Changing a nanobody's interface with RimM

The target is RimM from a Bacteroidota bacterium, a maturation factor that helps assemble the small ribosomal subunit. The site combines strands bearing aromatic and acidic side chains with a proline-containing loop and a nearby helical tyrosine.

Target sequence: MEGSKGRESRELKPLPLSALFLWGRVLRPHGLQGALLVDVLAENPQAYDRSAFWVAFPGQLEAHPYRVAFLRPDRSSRTACRWRLKLSGVADRTQAEPFRGAELYLPRTYLPPLPEGQFYYVEAIGATVCEADGSPRGQLVEIFPGPAYDFFIVRNEQAEEFWIPAPFVKGLDRANHRLYVEAPADLWDPNLARGRP

Starting nanobody: QVQLVETGGGLVQAGGSLRLSCAASGNIFGIRGMGWFRQAPGKQRELVAAIIGRGRTKYADSVKGRFTISRDNTKGSVYLQMNSLKPEDTAVYYCAAKVPEGRIRANAYWGRGTQVTVSS

Co-folded model of the target and the binder:
Amino acid sequence: MEGSKGRESRELKPLPLSALFLWGRVLRPHGLQGALLVDVLAENPQAYDRSAFWVAFPGQLEAHPYRVAFLRPDRSSRTACRWRLKLSGVADRTQAEPFRGAELYLPRTYLPPLPEGQFYYVEAIGATVCEADGSPRGQLVEIFPGPAYDFFIVRNEQAEEFWIPAPFVKGLDRANHRLYVEAPADLWDPNLARGRP
Amino acid sequence: QVQLVETGGGLVQAGGSLRLSCAASGNIFGIRGMGWFRQAPGKQRELVAAIIGRGRTKYADSVKGRFTISRDNTKGSVYLQMNSLKPEDTAVYYCAAKVPEGRIRANAYWGRGTQVTVSS
């Protein structure tokens, strides 16, 4: 009975971007010892395990893990979200240079669980938007903030965009990647979409 | 963190023009869209114009053809050119910037606003 605990994984594996959320972006090398200057994009950047980042460049579908040697705020940027990052195995400026413009991701499994019926917006982007009867209306391409509620921007096959107020959004079916809404019919008519802000 | 500063508001007669500017500072790399909202006394804040992604725009019906939103591709700045101003355009105008990560709402940063007053 004793000692039956499974072996801990010591290796990190590449992950698809669909399993990740953006934490930050590499601006440029910093210094001569392989460090990087990073813009932090995550709202609560210190809330997550940051012992490794999954690194991808724009256009890649998969990100590759790099362990962190150190990570700390850049003292010269008190009001900016700039941090200094050292990745293990990046020894000097020459090895750091290819990371310019790279994106730093963390697994979505690091995101805290939400109450039933709630979802992170990153989970919903790209979902098929359906009315309650299941009829599809397009894909969720963006979410734009508003003062009282956010707007879910839905694009159909004709490239028409519909701005759906968040109160009409009812839930996300993660298994089928469908976002259900119950919106007034005039919000779906491009000629009658006057009810948009 | 992103900070937004609006400039260019003021008093103008009906039919006149103003150009609002919004400068973003801080962690501007993550901004995916910017927009202008306005709030008249006793009314709710409403969308005026937005520019999203690679330049897709949206305008409130009440300002189409009169207002133009634009973005400086070299800066984190957005502008609102307001022509043919009407007394109904009188409001505090707020700049907003959208960032990609959010919990259950889009994360947005708001400026402090700039007053636009259109006299008849």
């Amino acid at each position: 009975m004793e000692g039956s605990k499974g072996r801990e994984s010591r290796e990190l594996k590449p992950l698809p971007l669909s399993a990740l959320f953006l934490w930050g972006r590499v601006l440029r090398p910093h210094g001569l010892q392989g460090a990087l200057l990073v813009d932090v994009l995550a709202e609560n950047p210190q809330a997550y395990d940051r012992s490794a980042f999954w690194v991808a460049f724009p256009g890649q579908l998969e990100a590759h893990p790099y362990r962190v040697a150190f990570l700390r705020p850049d003292r010269s940027s008190r009001t900016a979200c700039r941090w200094r990052l050292k990745l293990s195995g990046v020894a000097d400026r020459t090895q750091a240079e290819p990371f310019r413009g790279a994106e730093l991701y963390l697994p979505r499994t690091y995101l805290p669980p939400l109450p039933e019926g709630q979802f992170y917006y990153v989970e919903a982007i790209g979902a098929t938007v359906c009315e309650a009867d299941g009829s599809p209306r397009g894909q969720l391409v963006e979410i734009f903030p508003g003062p009282a509620y956010d707007f879910f921007i839905v694009r159909n096959e004709q490239a028409e965009e519909f701005w759906i107020p968040a109160p009409f959004v009812k839930g996300l079916d993660r298994a089928n990647h469908r976002l259900y809404v119950e919106a007034p019919a005039d919000l779906w008519d491009p000629n009658l979409a006057r009810g948009r802000p | 963190q992103v900070q937004l500063v609006e400039t260019g508001g003021g008093l103008v007669q009906a039919g006149g023009s103003l150009r609002l500017s919004c400068a973003a500072s801080g962690n501007i790399f993550g901004i995916r869209g910017m927009g202008w909202f306005r709030q008249a006394p006793g009314k709710q804040r409403e969308l005026v114009a937005a520019i999203i992604g690679r330049g897709r725009t949206k305008y409130a019906d009440s300002v189409k053809g009169r207002f133009t939103i634009s973005r400086d591709n070299t800066k984190g700045s957005v502008y609102l050119q307001m022509n043919s101003l009407k007394p109904e355009d009188t409001a505090v105008y707020y700049c907003a910037a959208k960032v990609p990560e959010g919990r259950i709402r889009a994360n947005a940063y708001w400026g402090r606003g700039t007053q636009v007053t259109v006299s008849s």

Every structure and every effect on binding described here is computed, not measured. Residues are numbered sequentially along each chain, without an antibody numbering scheme.

At the start, the nanobody's framework residues Phe37, Arg45 and Trp110 gather around target Pro147. Of its binding loops, CDR1 lies against target Arg25, Asp39 and Cys81, CDR2 covers target Phe144 and Trp163, and CDR3 reaches target Glu142, Pro145 and Tyr121. Each design makes substitutions in the parent, the best nanobody so far, and is compared with it.

Ile52Arg/Arg103Gly makes the modelled interaction much stronger and becomes the parent. In CDR2, Ile52 rested on target Phe144 and Trp163. Arginine keeps those contacts, extends to Ile153 and forms salt bridges with target Glu142 and Glu161, despite the positive Arg155 nearby. Its long stem and charged tip suit a hydrophobic patch edged with acids. In CDR3, Arg103 only grazed the target, whereas Gly103 makes a backbone hydrogen bond with target Tyr121. Either substitution, or both, could account for the gain.

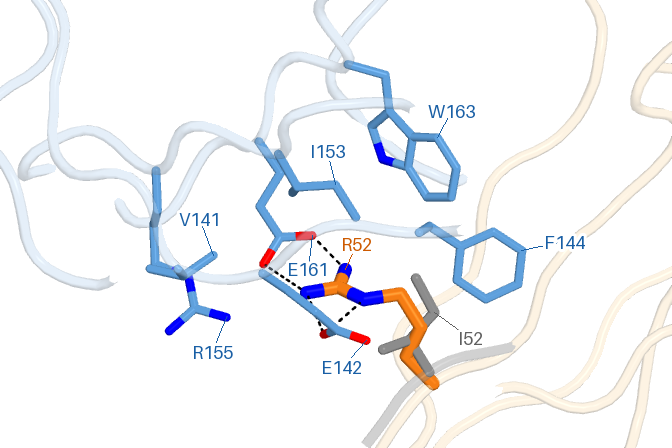
Ile52Arg, with the old binder laid onto the new pose, shows the old side chain in gray, the new in orange and target residues including Glu142, Phe144, Glu161 and Trp163 in blue. Only one of the repeated predictions is pictured each time, with dashes for its possible hydrogen bonds; the text follows the consensus of the predictions, so the two can differ.

Gly102Arg/Ile104Leu is predicted to bind about as well as the parent and is not kept. In CDR3, position 102 trades a glancing contact with target Phe21 for equally faint ones with Ala42 and Glu43, forming no salt bridge. Leu104 still lies against target Leu114 and hydrogen-bonds to Tyr121 through its backbone, but loses the packing on Tyr120. The two similar hydrophobic side chains appear to serve about equally.

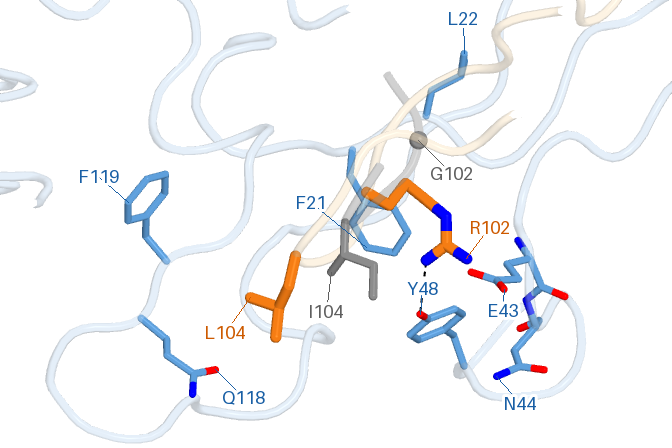
Gly102Arg/Ile104Leu is shown with target residues including Phe21, Glu43 and Phe119.

With Gly30Glu/Glu101Gly, the modelled interaction gets stronger, and this design takes over as parent. Gly30 in CDR1 brushed target Glu103, while Glu30 has no stable partner. Glu101 in CDR3 had none either, and Gly101 only skims target Glu43 and Asn44. The pose shifts, and these contacts do not explain the gain. Removing a negative charge near target Glu43 or making the loop more flexible might contribute.

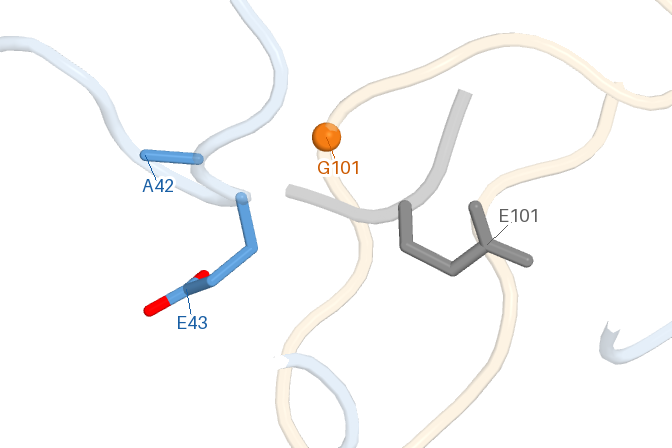
Glu101Gly appears beside target Ala42 and Glu43, with the old binder laid onto the new pose.

Tyr59Arg/Gly102Phe leaves predicted binding essentially unchanged, so the parent stays. Tyr59 in CDR2 lightly touched target Arg196, as Gly102 did target Glu43. Neither replacement finds a lasting contact, which suggests that a charge or a ring has little to work with at these edges.

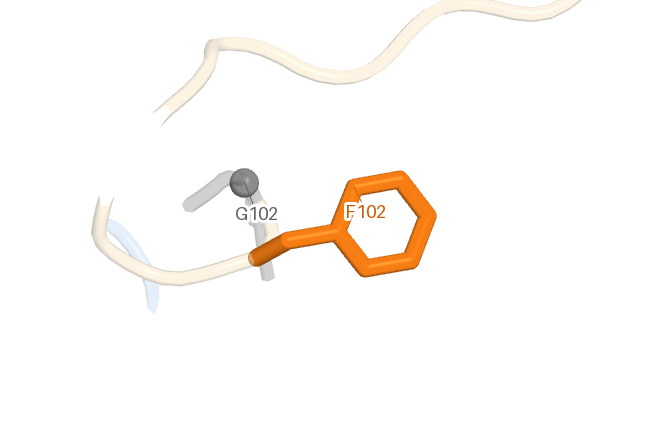
Gly102Phe is shown in an overlay, with no target residue close enough to draw.

Phe29Asn/Arg32His, both in CDR1, also makes little difference to the modelled interaction and is set aside. Phe29 has already lost its starting contacts in this parent, and asparagine merely approaches target Arg78, Thr79 and Ala80. Position 32 stays in marginal contact around target Cys81. This part of CDR1 seems to carry little of the interface.

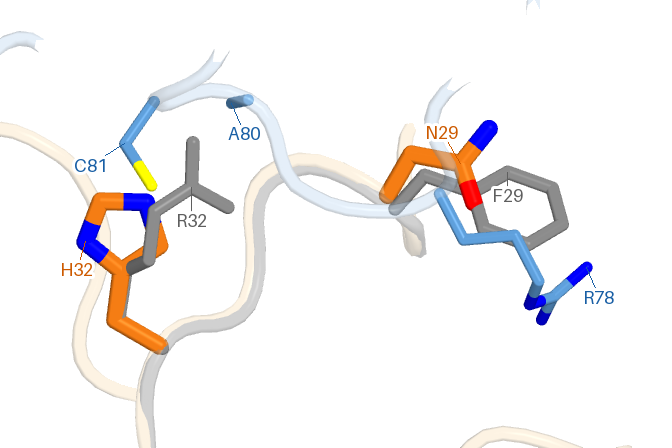
Phe29Asn/Arg32His is overlaid near target Arg78, Ala80 and Cys81.

Glu30Ser/Arg52Ala is predicted to bind far worse and is discarded. No reliable pose emerges, so there are no new contacts to inspect. In the parent, Glu30 has no steady partner, while Arg52 spans the target's aromatic patch and its flanking glutamates. Alanine's methyl group is too short to replace that packing and cannot form salt bridges, making it the likelier cause.

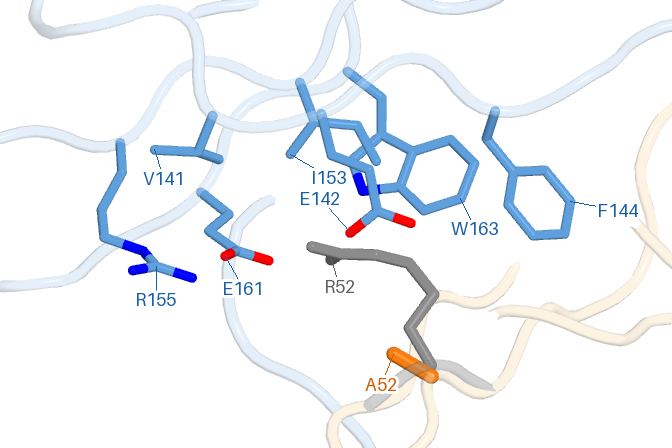
Arg52Ala is laid onto the parent's pose among target residues including Glu142, Phe144, Glu161 and Trp163.

The modelled interaction gets much weaker with Ala50Leu/Arg56Tyr, and the parent is retained. In CDR2, Leu50 meets the same target residues as alanine, Phe144 and Trp163. Tyr56 lies against target Arg155 and Glu161 but gives up arginine's salt bridge to Glu161 and hydrogen bond to the Ala159 backbone. The framework also loosens: Phe37, Leu47 and Trp110 lose their packing on target Phe144, Trp163 and Gly146, respectively. Extra bulk at 50 may wedge the surfaces apart, though the polar losses at 56 could matter as much.

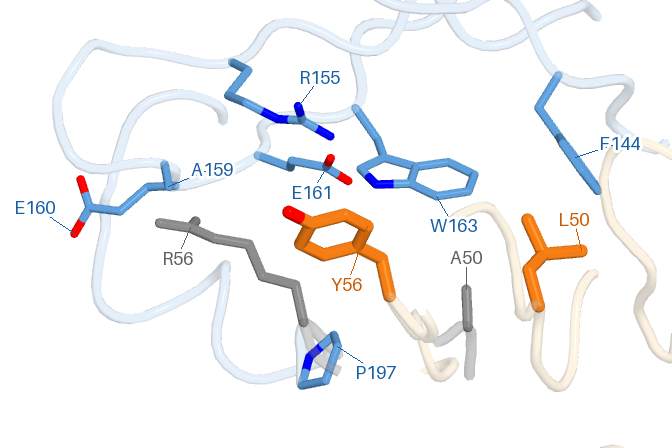
Ala50Leu/Arg56Tyr is shown with target residues including Phe144, Arg155, Glu161 and Trp163.

Glu30Ser/Thr57His is predicted to bind much like the parent and is not carried forward. Position 30 remains without a stable contact, and position 57 in CDR2 loses only a faint touch on target Arg196. Because serine at 30 is tolerated here, the earlier loss with Glu30Ser/Arg52Ala points more firmly to position 52.

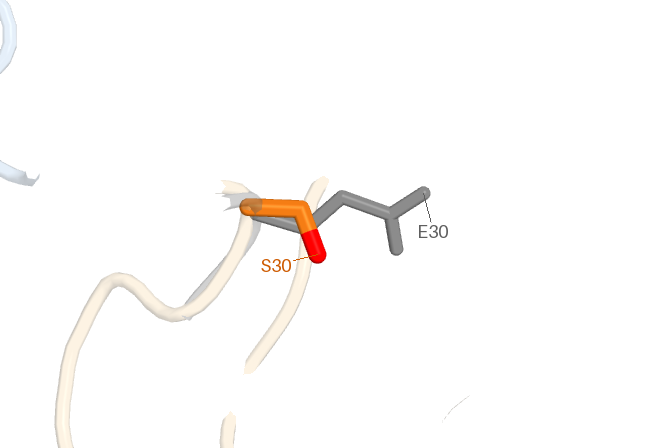
Glu30Ser appears in an overlay, with no target residue near enough to be included.

For Phe29Trp/Glu30Leu, the modelled interaction holds level, and the parent stands. Neither original side chain engaged the target consistently. Trp29 now rests on target Arg78, which Leu30 also grazes. A new contact at the periphery evidently need not improve predicted binding.

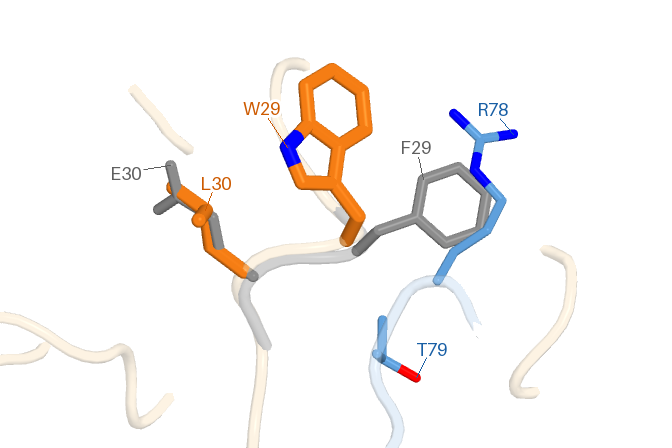
Phe29Trp/Glu30Leu is overlaid beside target Arg78 and Thr79.

Met34Ile/Arg52Asn weakens the modelled interaction and is dropped. Position 34 in CDR1 just reaches target Phe144 with either side chain. Asn52 touches and hydrogen-bonds to target Glu142, but the salt bridges and the packing on Phe144, Ile153 and Trp163 are gone. A short polar residue probably leaves this patch poorly covered, and new contacts from binder Arg32 and Asn73 do not make up the difference.

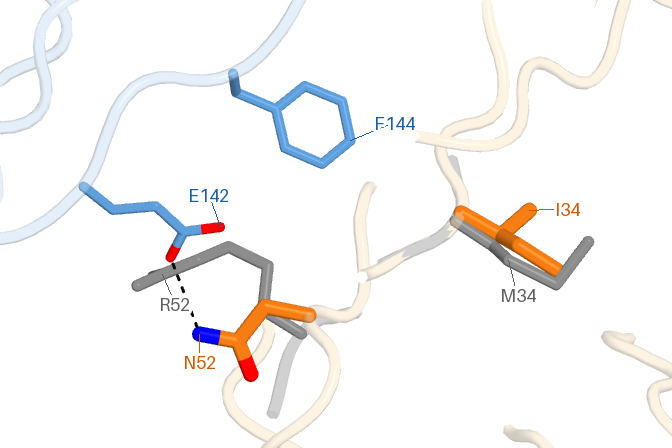
Met34Ile/Arg52Asn is shown in an overlay with target Glu142 and Phe144.

Pro100Val/Gly103Pro is predicted to bind worse, so it is not kept. Both CDR3 positions actually gain packing, Val100 on target Leu22 and Leu41, and Pro103 on target Phe21 and Leu111, while the backbone bond to Tyr121 survives. However, the pose shifts and binder Ile104 leaves target Leu114. Like charges also meet, with binder Glu30 near target Asp39 and binder Arg32 near target Arg25. Relocating a rigid proline may reshape the loop at a cost greater than the new packing repays.

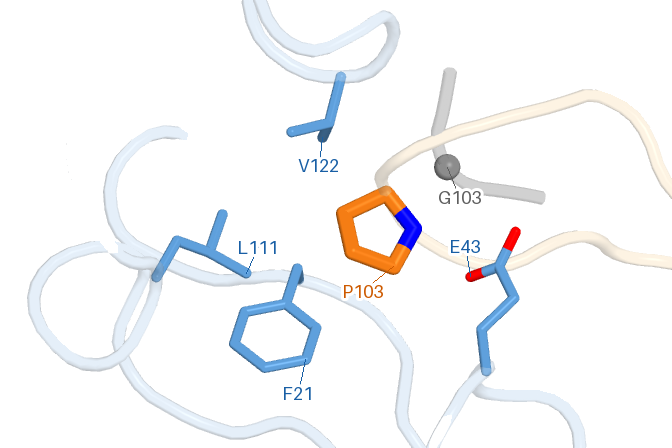
Gly103Pro is overlaid among target Phe21, Glu43, Leu111 and Val122.

Gly103Ser/Ala108Tyr gives a much weaker modelled interaction and is rejected. Ser103 keeps the backbone bond to target Tyr121 and adds contact with Tyr120, while Tyr108, also in CDR3, sits on target Pro145 as alanine did. The losses lie nearby: binder Ile104 no longer hydrogen-bonds to target Tyr121, and binder Trp110 comes off target Gly146. Either larger side chain could be displacing its neighbours.

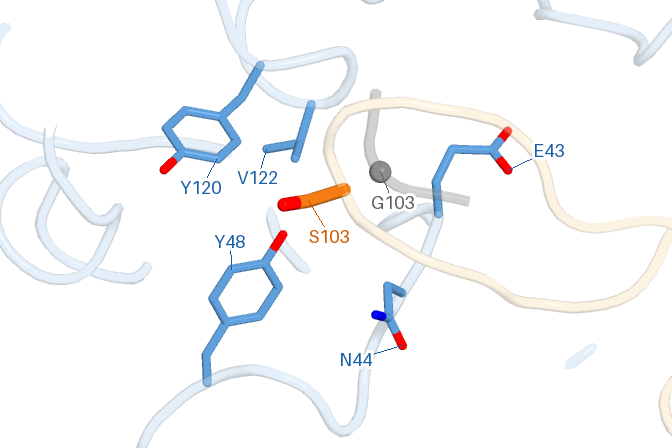
Gly103Ser is shown with target residues including Glu43, Asn44 and Tyr120.

Predicted binding hardly moves with Asn27Pro/Ile104Leu, leaving the parent in place. Position 27 in CDR1 has no stable contact before or after. Leu104 preserves the packing on target Leu114 and Tyr120, although the backbone hydrogen bond to Tyr121 disappears. That bond seems dispensable here, so its loss alone is unlikely to explain the previous design.

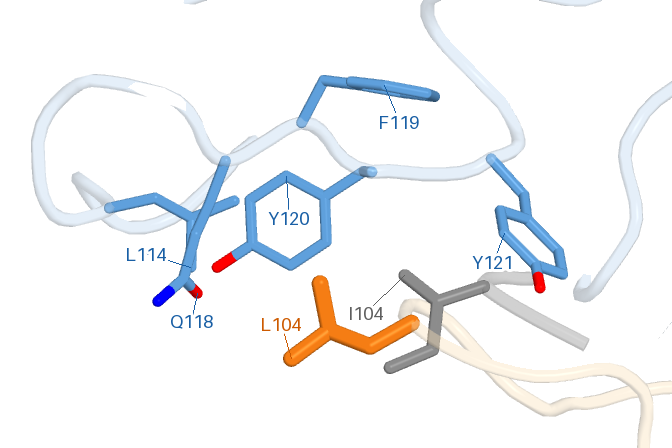
Ile104Leu appears with target residues including Leu114, Tyr120 and Tyr121.

Arg52Leu/Ala106Val is predicted to bind on a par with the parent and does not replace it. Leucine loses the salt bridges but still covers target Glu142, Phe144, Ile153 and Trp163. Binder Arg56 picks up a salt bridge to target Glu142 while releasing the Ala159 backbone. In CDR3, Val106 keeps alanine's contacts and adds packing on target Tyr121, Ile143 and Asp150. Coverage may therefore matter more than charge at 52, although valine could be offsetting a loss.

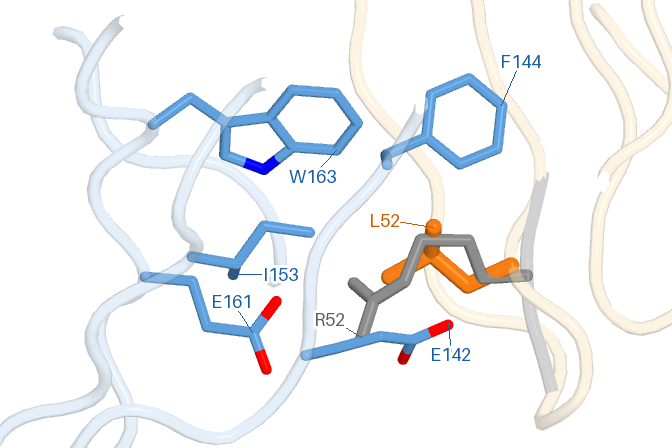
Arg52Leu is overlaid against target Glu142, Phe144, Ile153, Glu161 and Trp163.

With Gly33Leu/Gly103Lys, the nanobody is predicted to bind far worse, and the parent remains. Gly33 in CDR1 lay at the edge of target Phe144, and Gly103 met the backbone of target Tyr121. The design cannot be placed with confidence, so contacts offer no explanation. Either position may need glycine's small size or backbone freedom.

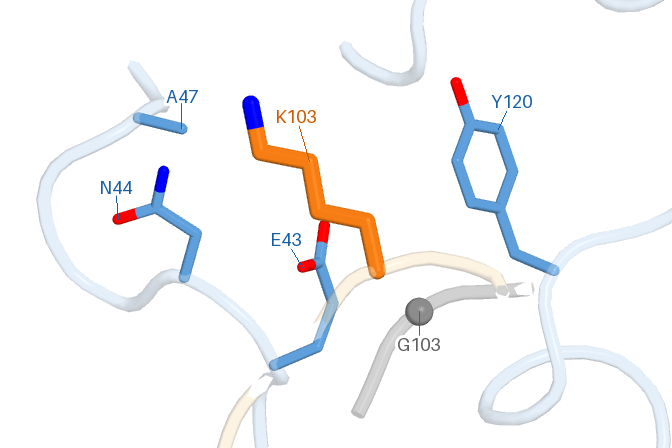
Gly103Lys is laid onto the parent's pose near target Glu43, Asn44, Ala47 and Tyr120.

Gly35Arg/Arg52Asp sharply weakens the modelled interaction and is discarded. Again there is no dependable pose. Judging from the parent, aspartate at 52 would give up hydrophobic coverage and bring a negative charge toward target Glu142 and Glu161. Arginine at 35 in CDR1 could also crowd target Phe144, which glycine only skirted.

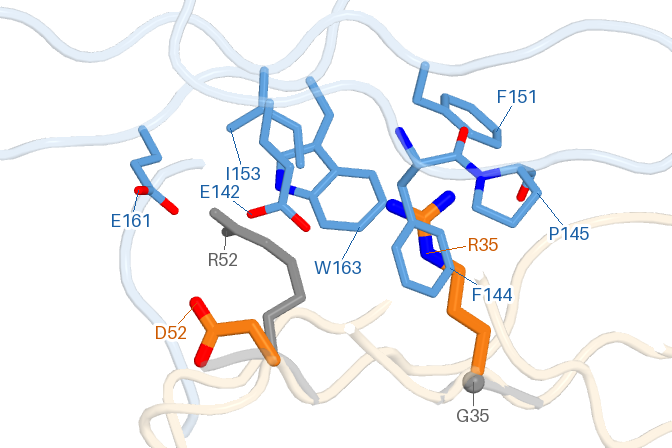
Gly35Arg/Arg52Asp is laid onto the parent's pose with target residues including Glu142, Phe144, Phe151 and Glu161.

Phe29Trp/Tyr59Gln brings no clear change in predicted binding and is not adopted. Trp29 makes a passing contact with target Arg75, where phenylalanine had no steady partner, and Gln59 loses tyrosine's slight contact with target Arg196. Both positions again look peripheral.

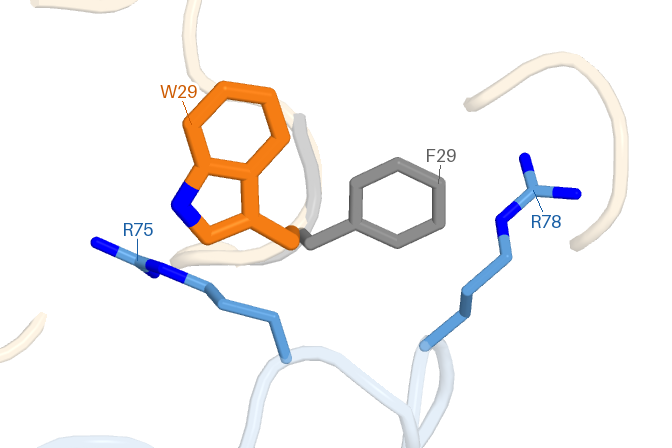
Phe29Trp is overlaid near target Arg75 and Arg78.

The modelled interaction becomes much weaker with Lys98Asp/Ile104Leu, so the parent is kept. Lys98 in CDR3 formed a salt bridge with target Glu142, hydrogen-bonded to the Ile143 backbone and lay along Phe144 and Pro145. Aspartate retains only the Pro145 contact. The pose shifts, Leu104 holds only target Leu114, and binder Arg56 loses its bond to target Ala159. Since Ile104Leu was tolerated in other designs, shortening the side chain and reversing the charge at 98 is the probable cause.

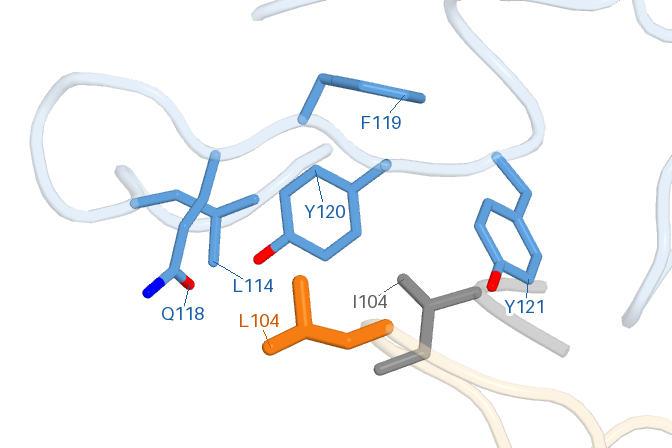
Ile104Leu is shown beside target Leu114, Gln118, Phe119, Tyr120 and Tyr121.

The best design overall is Gly30Glu/Ile52Arg/Glu101Gly/Arg103Gly. It is predicted to bind far better than the starting nanobody, and its interface is modelled with moderate confidence.

Final sequence: QVQLVETGGGLVQAGGSLRLSCAASGNIFEIRGMGWFRQAPGKQRELVAAIRGRGRTKYADSVKGRFTISRDNTKGSVYLQMNSLKPEDTAVYYCAAKVPGGGIRANAYWGRGTQVTVSS

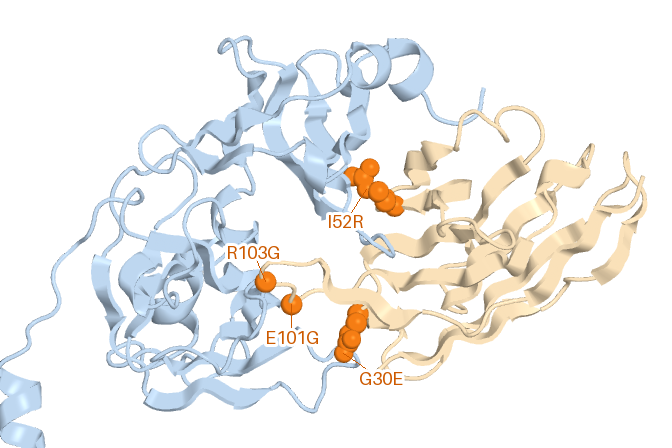
The whole final complex shows the target in pale blue and the binder in pale orange, with side chains that differ from the start as orange spheres.

The predictions favor a binder that covers the target's Phe144 and Trp163 patch and meets the neighbouring Glu142 and Glu161 with positive charge. Binder position 52 appears to need a side chain large enough to span that patch: arginine serves, as does leucine alongside Val106, whereas designs with alanine, asparagine or aspartate are predicted to bind worse. Lys98 and Arg56 are worth keeping for their salt bridges and hydrogen bonds to the target backbone. Framework Phe37, Arg45 and Trp110 enclose target Pro147, Leu47 and CDR2 Lys58 rest on target Trp163, and either isoleucine or leucine at 104 suits target Leu114.

The predictions also favor keeping the binder small at Gly33, Gly35, Ala50, Gly103 and Ala108, although each was changed only together with another position. The same caution applies to Glu30 and Gly101, which arrived as a pair. Avoid extra bulk at the closely fitting positions and acidic residues facing target Glu142, and expect little from further substitutions at peripheral binder positions such as 27, 29, 57, 59 and 102.